The target was the probable chorismate pyruvate-lyase of Kerstersia.

Target sequence: MWNTCLPFPLSDLQAQWLPLPGSLTRALRALGAFHLEILHEGCAHPNPDEAQALGIGTDSQCWLREVLMSVDGTHAVIGRSLTPDIPDAHAWRDIRTLSDTPLGVLLYEDPRITRTPFAYARPGQGHPLAELAGQVGLLLARRSVFRVQQEPLLVAECFLPGLWEVAGRRRP

Starting nanobody, numbered sequentially along its chain: QLQLVESGGGLVQAGGSLRLSCTASGSTGAMGWFRQGPGKEREFVAVISWSGRTTYYVDSVKGRFTISRDNAKNTLYLQMNSLKSEDTAVYYCAATGLGRIGFAYWGKGTRVTVSS

The two are predicted to dock like this:
Amino acid sequence: MWNTCLPFPLSDLQAQWLPLPGSLTRALRALGAFHLEILHEGCAHPNPDEAQALGIGTDSQCWLREVLMSVDGTHAVIGRSLTPDIPDAHAWRDIRTLSDTPLGVLLYEDPRITRTPFAYARPGQGHPLAELAGQVGLLLARRSVFRVQQEPLLVAECFLPGLWEVAGRRRP
Amino acid sequence: QLQLVESGGGLVQAGGSLRLSCTASGSTGAMGWFRQGPGKEREFVAVISWSGRTTYYVDSVKGRFTISRDNAKNTLYLQMNSLKSEDTAVYYCAATGLGRIGFAYWGKGTRVTVSS
């Protein structure tokens, strides 16, 4: 269940990272050698909580993008984004041209884009983020809905256990 | 309509350097460089955020190429050092713009040829 309050309990490191403002790409690059791999792109239907967040039906077609972000070869964050895939003019239609470009480079500095506050969750069995991570438990996630001209893009980020290993090594 | 014009391509020996420029006819969001080698699909090279604070590069150019921008001149740059024959391609400038997100605007490209 997604909640605007941070989940409890959290380690100090988790409490620092979950609510970090802005793009995770910059924060991850500060830890070490950053790499982004596209896991999947294509048409898909949203699950019920995603559909509700986007304000659409579960039978709606969306463009899905899923990525794995690594630091120094360690899997750190899974990204999952959805936007409705409709035939008419669509502010997010060109998102398909991004290739390996991390979404954060585009989203957080453009004044035409608004976003909801982060909501947080612990992805459980059956959740798309847990399936992508290949595990249940030890997962924390955040998401926002970004909007341009009222058109939504849902972006979720799942923090993997490897992130805490890499970020923990940087503490003085 | 936002227009992007690349310049600075040319012939260079392996190990050499070139600097590409791309001038936009107006304000942009994020900007990037893509390239298309002979017989290959167009591939991502580098991207820079509007503020210039966030950059990202494809692994094959990391450490050799530097993307930058000058928003006062509406100009994007790509400094290419330690060039290799694999870098031979047409290089395209791309940008986000008003009312569209993602790379909606593209230049016509500038050719870079790296000889041995």

All structures and binding effects described here were computed, not measured.

## Mutant 1: Arg100Thr

This substitution replaced a long, positive binder side chain with a short, neutral one. The starting design, which served as the reference, had no reliable pose, so the partners of Arg100 were unknown. The model predicted essentially unaltered binding. The mutant could not be placed either, and arginine was retained.

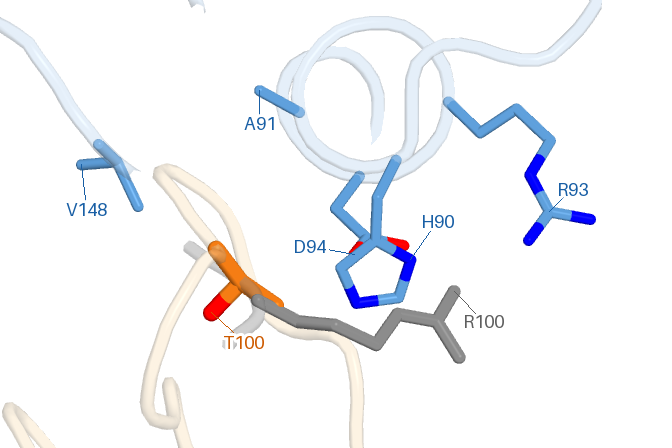
Arg100Thr near target Arg93 and Asp94, with the old side chain gray, the new one orange and target residues blue. Here and below, any dashes link polar atoms that lie close in one sampled model; the text follows the consensus of the predictions, so the two can differ.

## Mutant 2: Val47Leu

Binder Val47, also without assigned contacts, was enlarged by one carbon. The predicted interaction lost strength against the reference. No dependable structure emerged to explain why, and valine stayed.

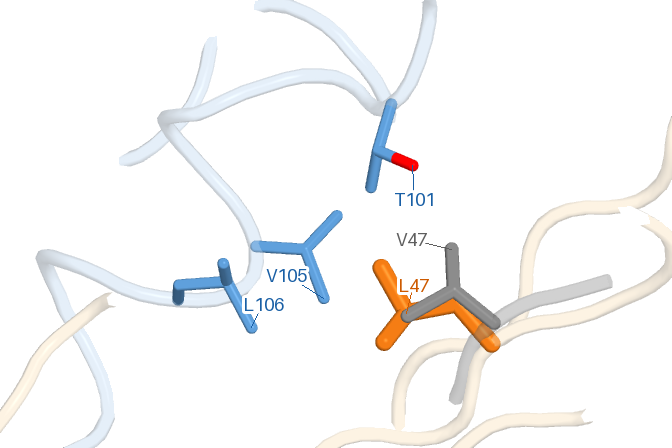
Val47Leu with target Thr101, Val105 and Leu106.

## Mutant 3: Gly102Ala

A methyl group was added at binder Gly102, whose surroundings were uncertain. Applied to the reference, the substitution was predicted to disfavor binding. Glycine may have allowed a loop shape that alanine resisted, but with the pose still unresolved this was conjecture.

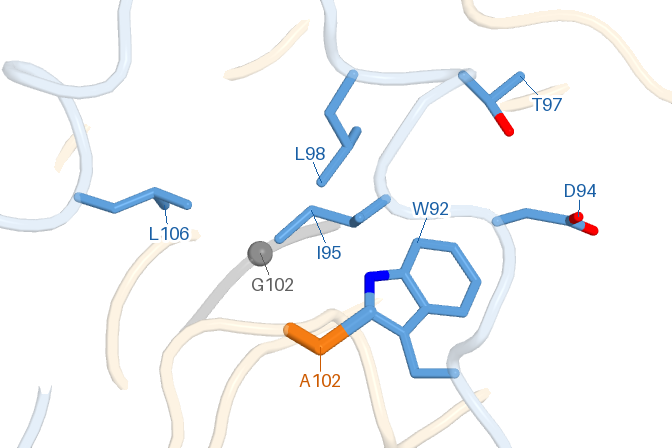
Gly102Ala with target Trp92, Asp94 and Ile95.

## Mutant 4: Thr54Asp

Binder Thr54, which had no established partners, became a negatively charged aspartate. The substitution amounted to an upgrade in predicted binding. A credible pose appeared, in which Asp54 formed a salt bridge with target Arg26. That attraction presumably outweighed repulsion from nearby target Glu109, and this mutant became the reference.

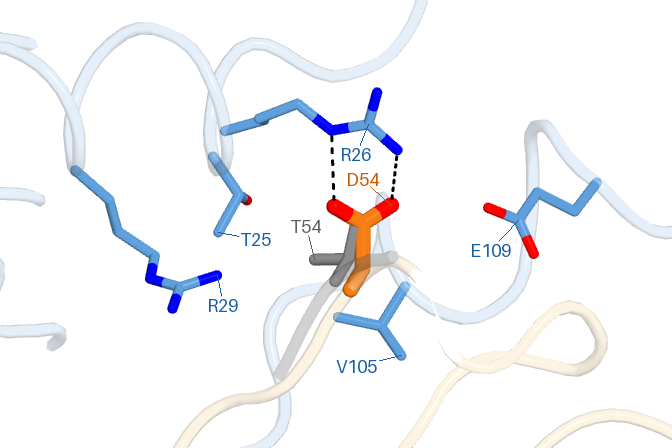
Thr54Asp with target Arg26, Arg29 and Glu109.

## Mutant 5: Asp54Gly, Thr55Ser, Ala104Gly

Three binder side chains were trimmed. Asp54 had paired with target Arg26, Thr55 had made a backbone hydrogen bond to target Arg29, and Ala104 had rested on target Asp94. With these substitutions, the binder was expected to grip more loosely than the reference. Its pose became uncertain. Losing the negative charge was a plausible cause, though the three effects could not be separated.

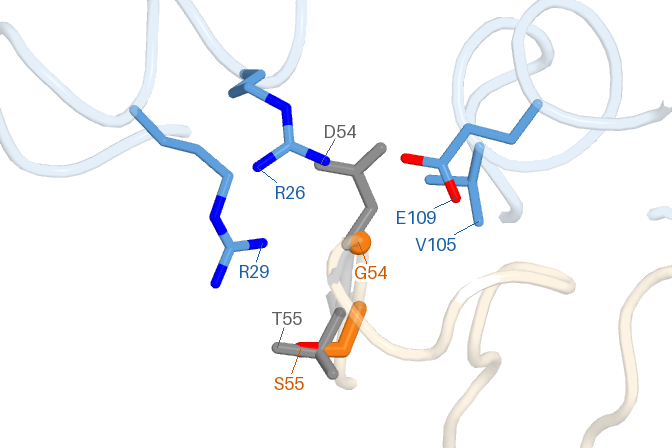
Asp54Gly and Thr55Ser with target Arg26 and Arg29.

## Mutant 6: Tyr56Asp

Aspartate replaced binder Tyr56, which had lain against target Phe34, Asp100 and Pro102 and hydrogen-bonded to the backbone of target Leu36. The prediction was a far looser binder than the reference, with no settled pose. A short carboxylate probably could neither cover the same surface nor reach that backbone, and target Asp100 may have repelled it.

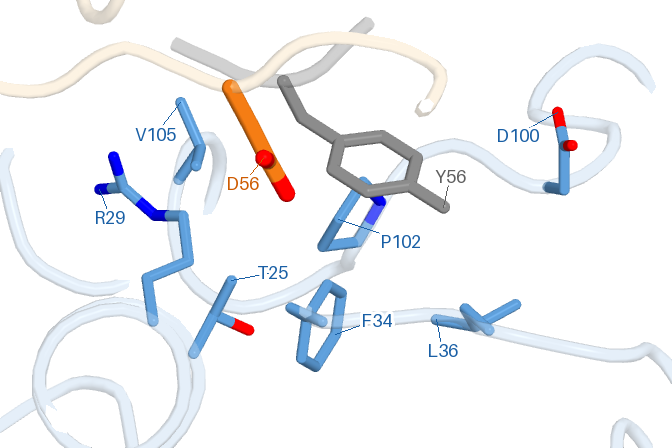
Tyr56Asp with target Phe34, Leu36, Asp100 and Pro102.

## Mutant 7: Arg53Asp, Asp54Asn, Ile101Pro

These substitutions reversed one charge, removed another and stiffened a loop. Binder Arg53 had sat near the like charge of target Arg26, the salt-bridge partner of binder Asp54. Binder Ile101 had touched target Trp92, Ile113 and Val148 and shared a main-chain hydrogen bond with target Ala91. The model predicted greatly improved binding, and all three substitutions entered the reference.

Asp53 now lay against target Arg26, though close to target Glu109, and Asn54 touched target Arg26 and Val105. Pro101 kept the three hydrophobic contacts without the hydrogen bond. Elsewhere, binder Tyr56 gained packing against target Leu36, while binder Ser49 lost a hydrogen bond to target Glu109. Relief of the repulsion between arginines and a more rigid loop were both reasonable explanations, but neither was tested alone.

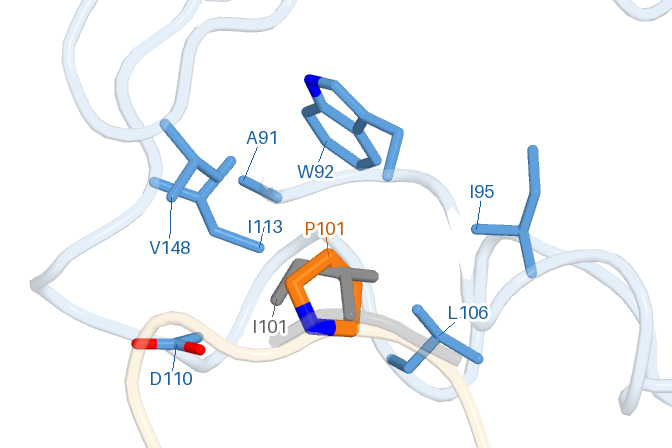
Ile101Pro with target Ala91, Trp92, Ile113 and Val148.

## Mutant 8: Val47Met, Thr55Gln, Tyr56Ile

Two binder side chains were lengthened and a ring was removed. Val47 had contacted target Thr101 and Val105, Thr55 had hydrogen-bonded to target Arg29, and Tyr56 had nestled among target Phe34, Leu36, Asp100 and Pro102. The computed interaction lost much strength against the reference. No trustworthy pose remained. Removal of the tyrosine was a likely contributor, although the longer side chains might also have fitted poorly.

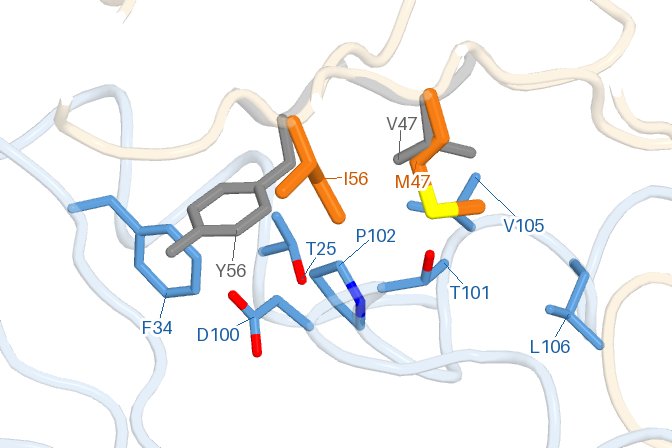
Tyr56Ile and Val47Met laid onto the reference pose, with target Phe34, Thr101, Pro102 and Val105.

## Mutant 9: Leu98Pro

Proline replaced binder Leu98, which had only grazed target Asp110, Pro111 and Arg112. Introduced into the reference, it disfavored binding in the model. Pro98 packed against target Arg112, and binder Asp53 gained a backbone hydrogen bond to target Arg29. These contacts did not explain the loss; proline may have restricted the loop unfavorably.

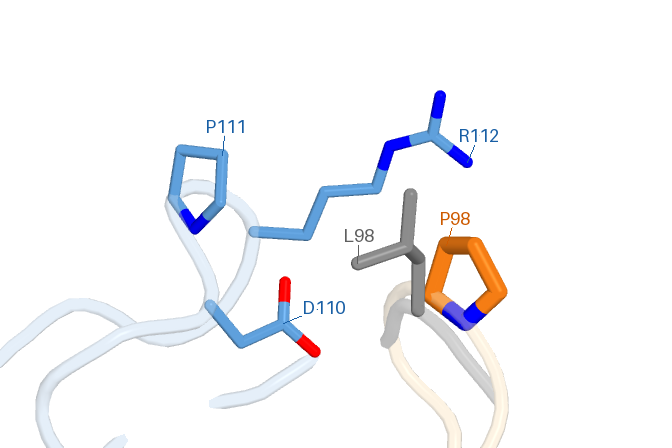
Leu98Pro with target Asp110, Pro111 and Arg112.

## Mutant 10: Tyr56Ile

This substitution, now made alone, removed the binder ring that had met target Phe34, Leu36, Asp100 and Pro102. It represented a large downgrade in predicted binding, and the binder could no longer be placed reliably. Hydrophobicity alone was apparently insufficient, since isoleucine offered neither a flat aromatic face nor a hydroxyl for the backbone of target Leu36. This change by itself could have accounted for mutant 8.

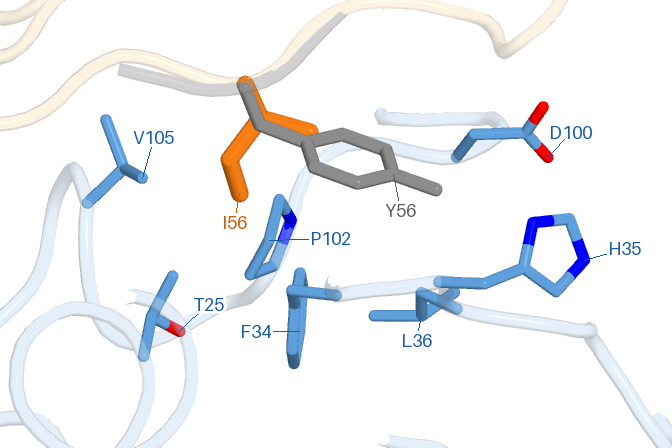
Tyr56Ile laid onto the reference pose, with target Phe34, Leu36, Asp100 and Pro102.

## Mutant 11: Leu98Tyr

Binder Leu98, in light contact with target Asp110, Pro111 and Arg112, was exchanged for tyrosine. Once so altered, the binder was expected to hold the target more loosely than the reference did. Tyr98 lay against target Pro111 and Arg112, but binder Asn54 lost its packing against target Arg26 and Val105. The larger ring may have gained local contact at the expense of fit elsewhere, and leucine was kept.

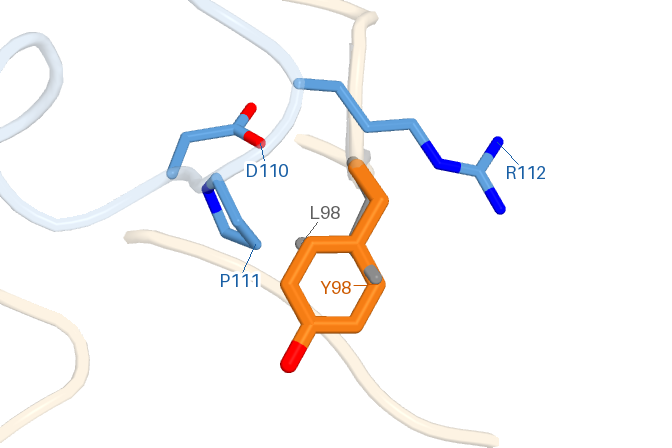
Leu98Tyr with target Asp110, Pro111 and Arg112.

## Mutant 12: Ser49Gly, Trp50Tyr, Leu98Asp

Before these substitutions, binder Ser49 had touched target Val105, Trp50 had made a backbone hydrogen bond to target Glu109, and Leu98 had brushed target Asp110 through Arg112. The mutant was predicted to bind far more weakly than the reference, and its pose was unresolved. Added flexibility, a smaller ring or a negative charge near target Asp110 could each have contributed.

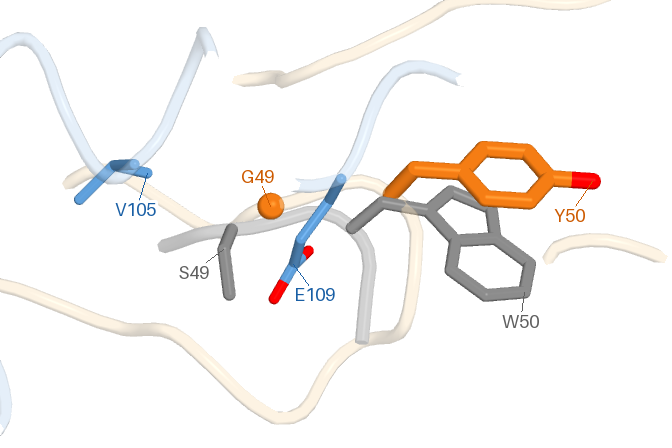
Ser49Gly and Trp50Tyr with target Val105 and Glu109.

## Mutant 13: Ala30Ser

A hydroxyl was added to binder Ala30, which had rested on target Leu106. The model predicted severely impaired binding. Ser30 instead hydrogen-bonded to the backbone of target Val105. Binder Ser49 traded contact with that valine for a hydrogen bond to target Glu109, binder Phe103 gained contact with target Thr101, and binder Tyr56 lost packing against target Leu36. Burying a hydroxyl costs its interactions with water, and the new bonds probably repaid neither that cost nor the lost packing.

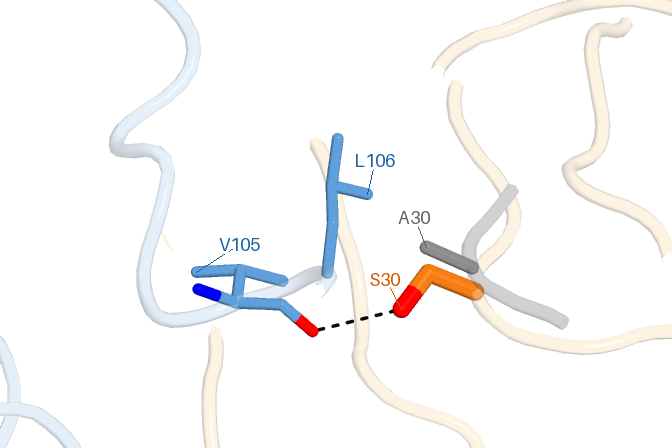
Ala30Ser with target Val105 and Leu106.

## Mutant 14: Val47Ser, Trp50Lys, Pro101Phe

Three nonpolar binder residues were exchanged. Val47 had contacted target Thr101 and Val105, Trp50 had made a backbone hydrogen bond to target Glu109, and Pro101 had fitted against target Trp92, Ile113 and Val148. The modelled interaction was far weaker than that of the reference and lacked a dependable pose. Lost nonpolar surface at binder positions 47 and 50, or crowding at 101, might have been responsible, but no substitution was isolated.

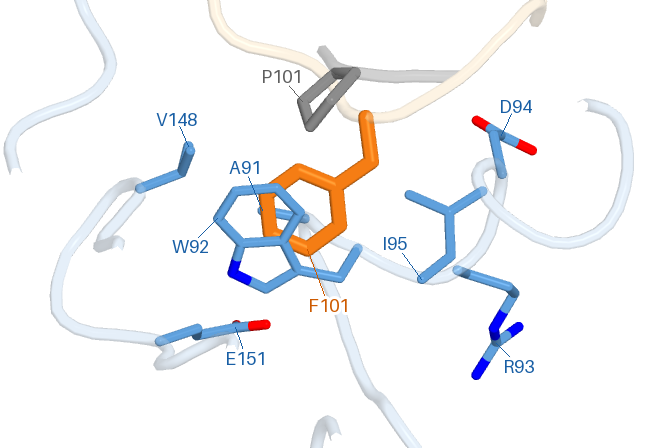
Pro101Phe laid onto the reference pose, with target Trp92, Ile95 and Val148.

## Mutant 15: Ala30Val, Tyr56Ile, Phe103Tyr

Two binder residues were enlarged: Ala30, which had touched target Leu106, and Phe103, which had lain on target Thr97 and Leu98. Binder Tyr56, beside target Phe34 and Pro102, again became isoleucine. Applied together, the substitutions strongly disfavored predicted binding and left the pose uncertain. Because Tyr56Ile alone had produced a large loss, little could be inferred about the other two.

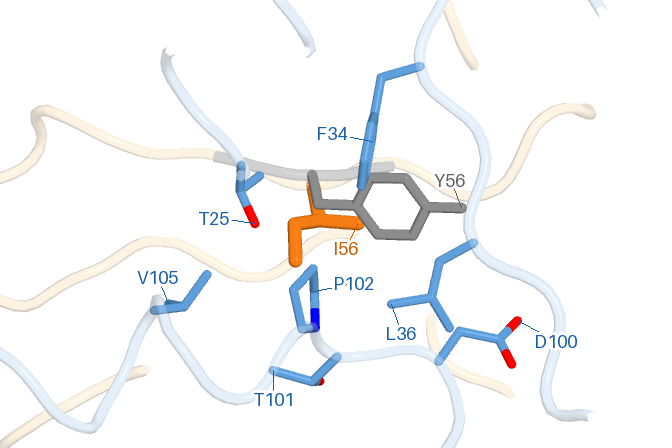
Tyr56Ile laid onto the reference pose, with target Phe34, Leu36 and Pro102.

## Mutant 16: Asn54Asp

In the reference, still mutant 7, binder Asn54 had touched target Arg26 and Val105. Returning it to aspartate proved an upgrade in predicted binding, and the substitution was kept. Asp54 hydrogen-bonded to the backbone of target Arg26, and binder Asp53 gained a backbone hydrogen bond to target Arg29. A second negative charge probably suited these two arginines. The result also suggested that mutant 7 had owed its gain to Arg53Asp, Ile101Pro or both.

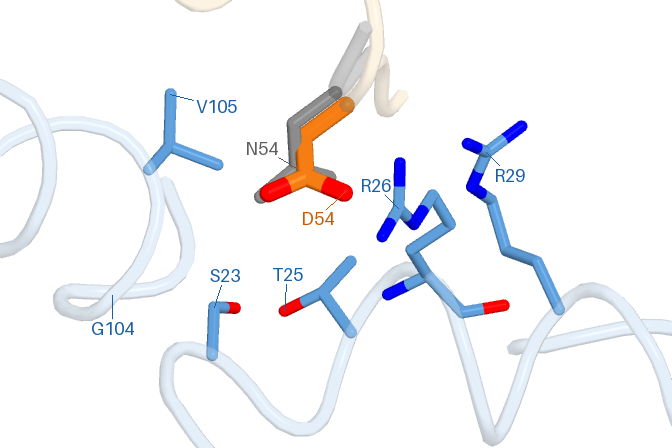
Asn54Asp with target Arg26, Arg29 and Val105.

## The resulting design

Mutant 16 was the best design overall. It carried Arg53Asp, Thr54Asp and Ile101Pro, and was predicted to bind far better than the starting nanobody, through a well-defined interface.

Final sequence: QLQLVESGGGLVQAGGSLRLSCTASGSTGAMGWFRQGPGKEREFVAVISWSGDDTYYVDSVKGRFTISRDNAKNTLYLQMNSLKSEDTAVYYCAATGLGRPGFAYWGKGTRVTVSS

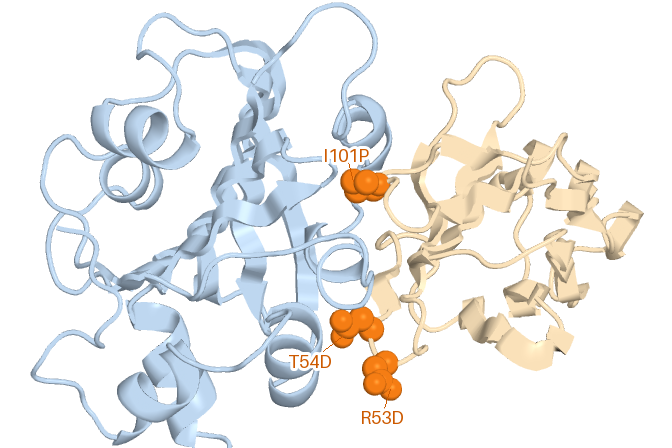
The final complex, with the target pale blue, the binder pale orange and side chains that differ from the start as orange spheres.

The predictions favored acidic side chains at binder positions 53 and 54, facing target Arg26 and Arg29; in the final model, Asp53 made the salt bridge to target Arg26. They also favored tyrosine at binder position 56, for its ring packing and its hydrogen bond to target Leu36, and a small nonpolar alanine at position 30 against target Leu106. With less direct evidence, they supported binder Pro101 against target Trp92, Ile113 and Val148, binder Val47 against target Thr101 and Val105, and binder Phe103 against target Thr97 and Leu98. Binder Trp50 and Ser51 added hydrogen bonds to target Glu109.

On the binder, the predictions argued most strongly against replacing Tyr56 or adding a hydroxyl at position 30. They also disfavored proline or tyrosine in place of Leu98 and, in the starting background, enlargement of Val47 or Gly102.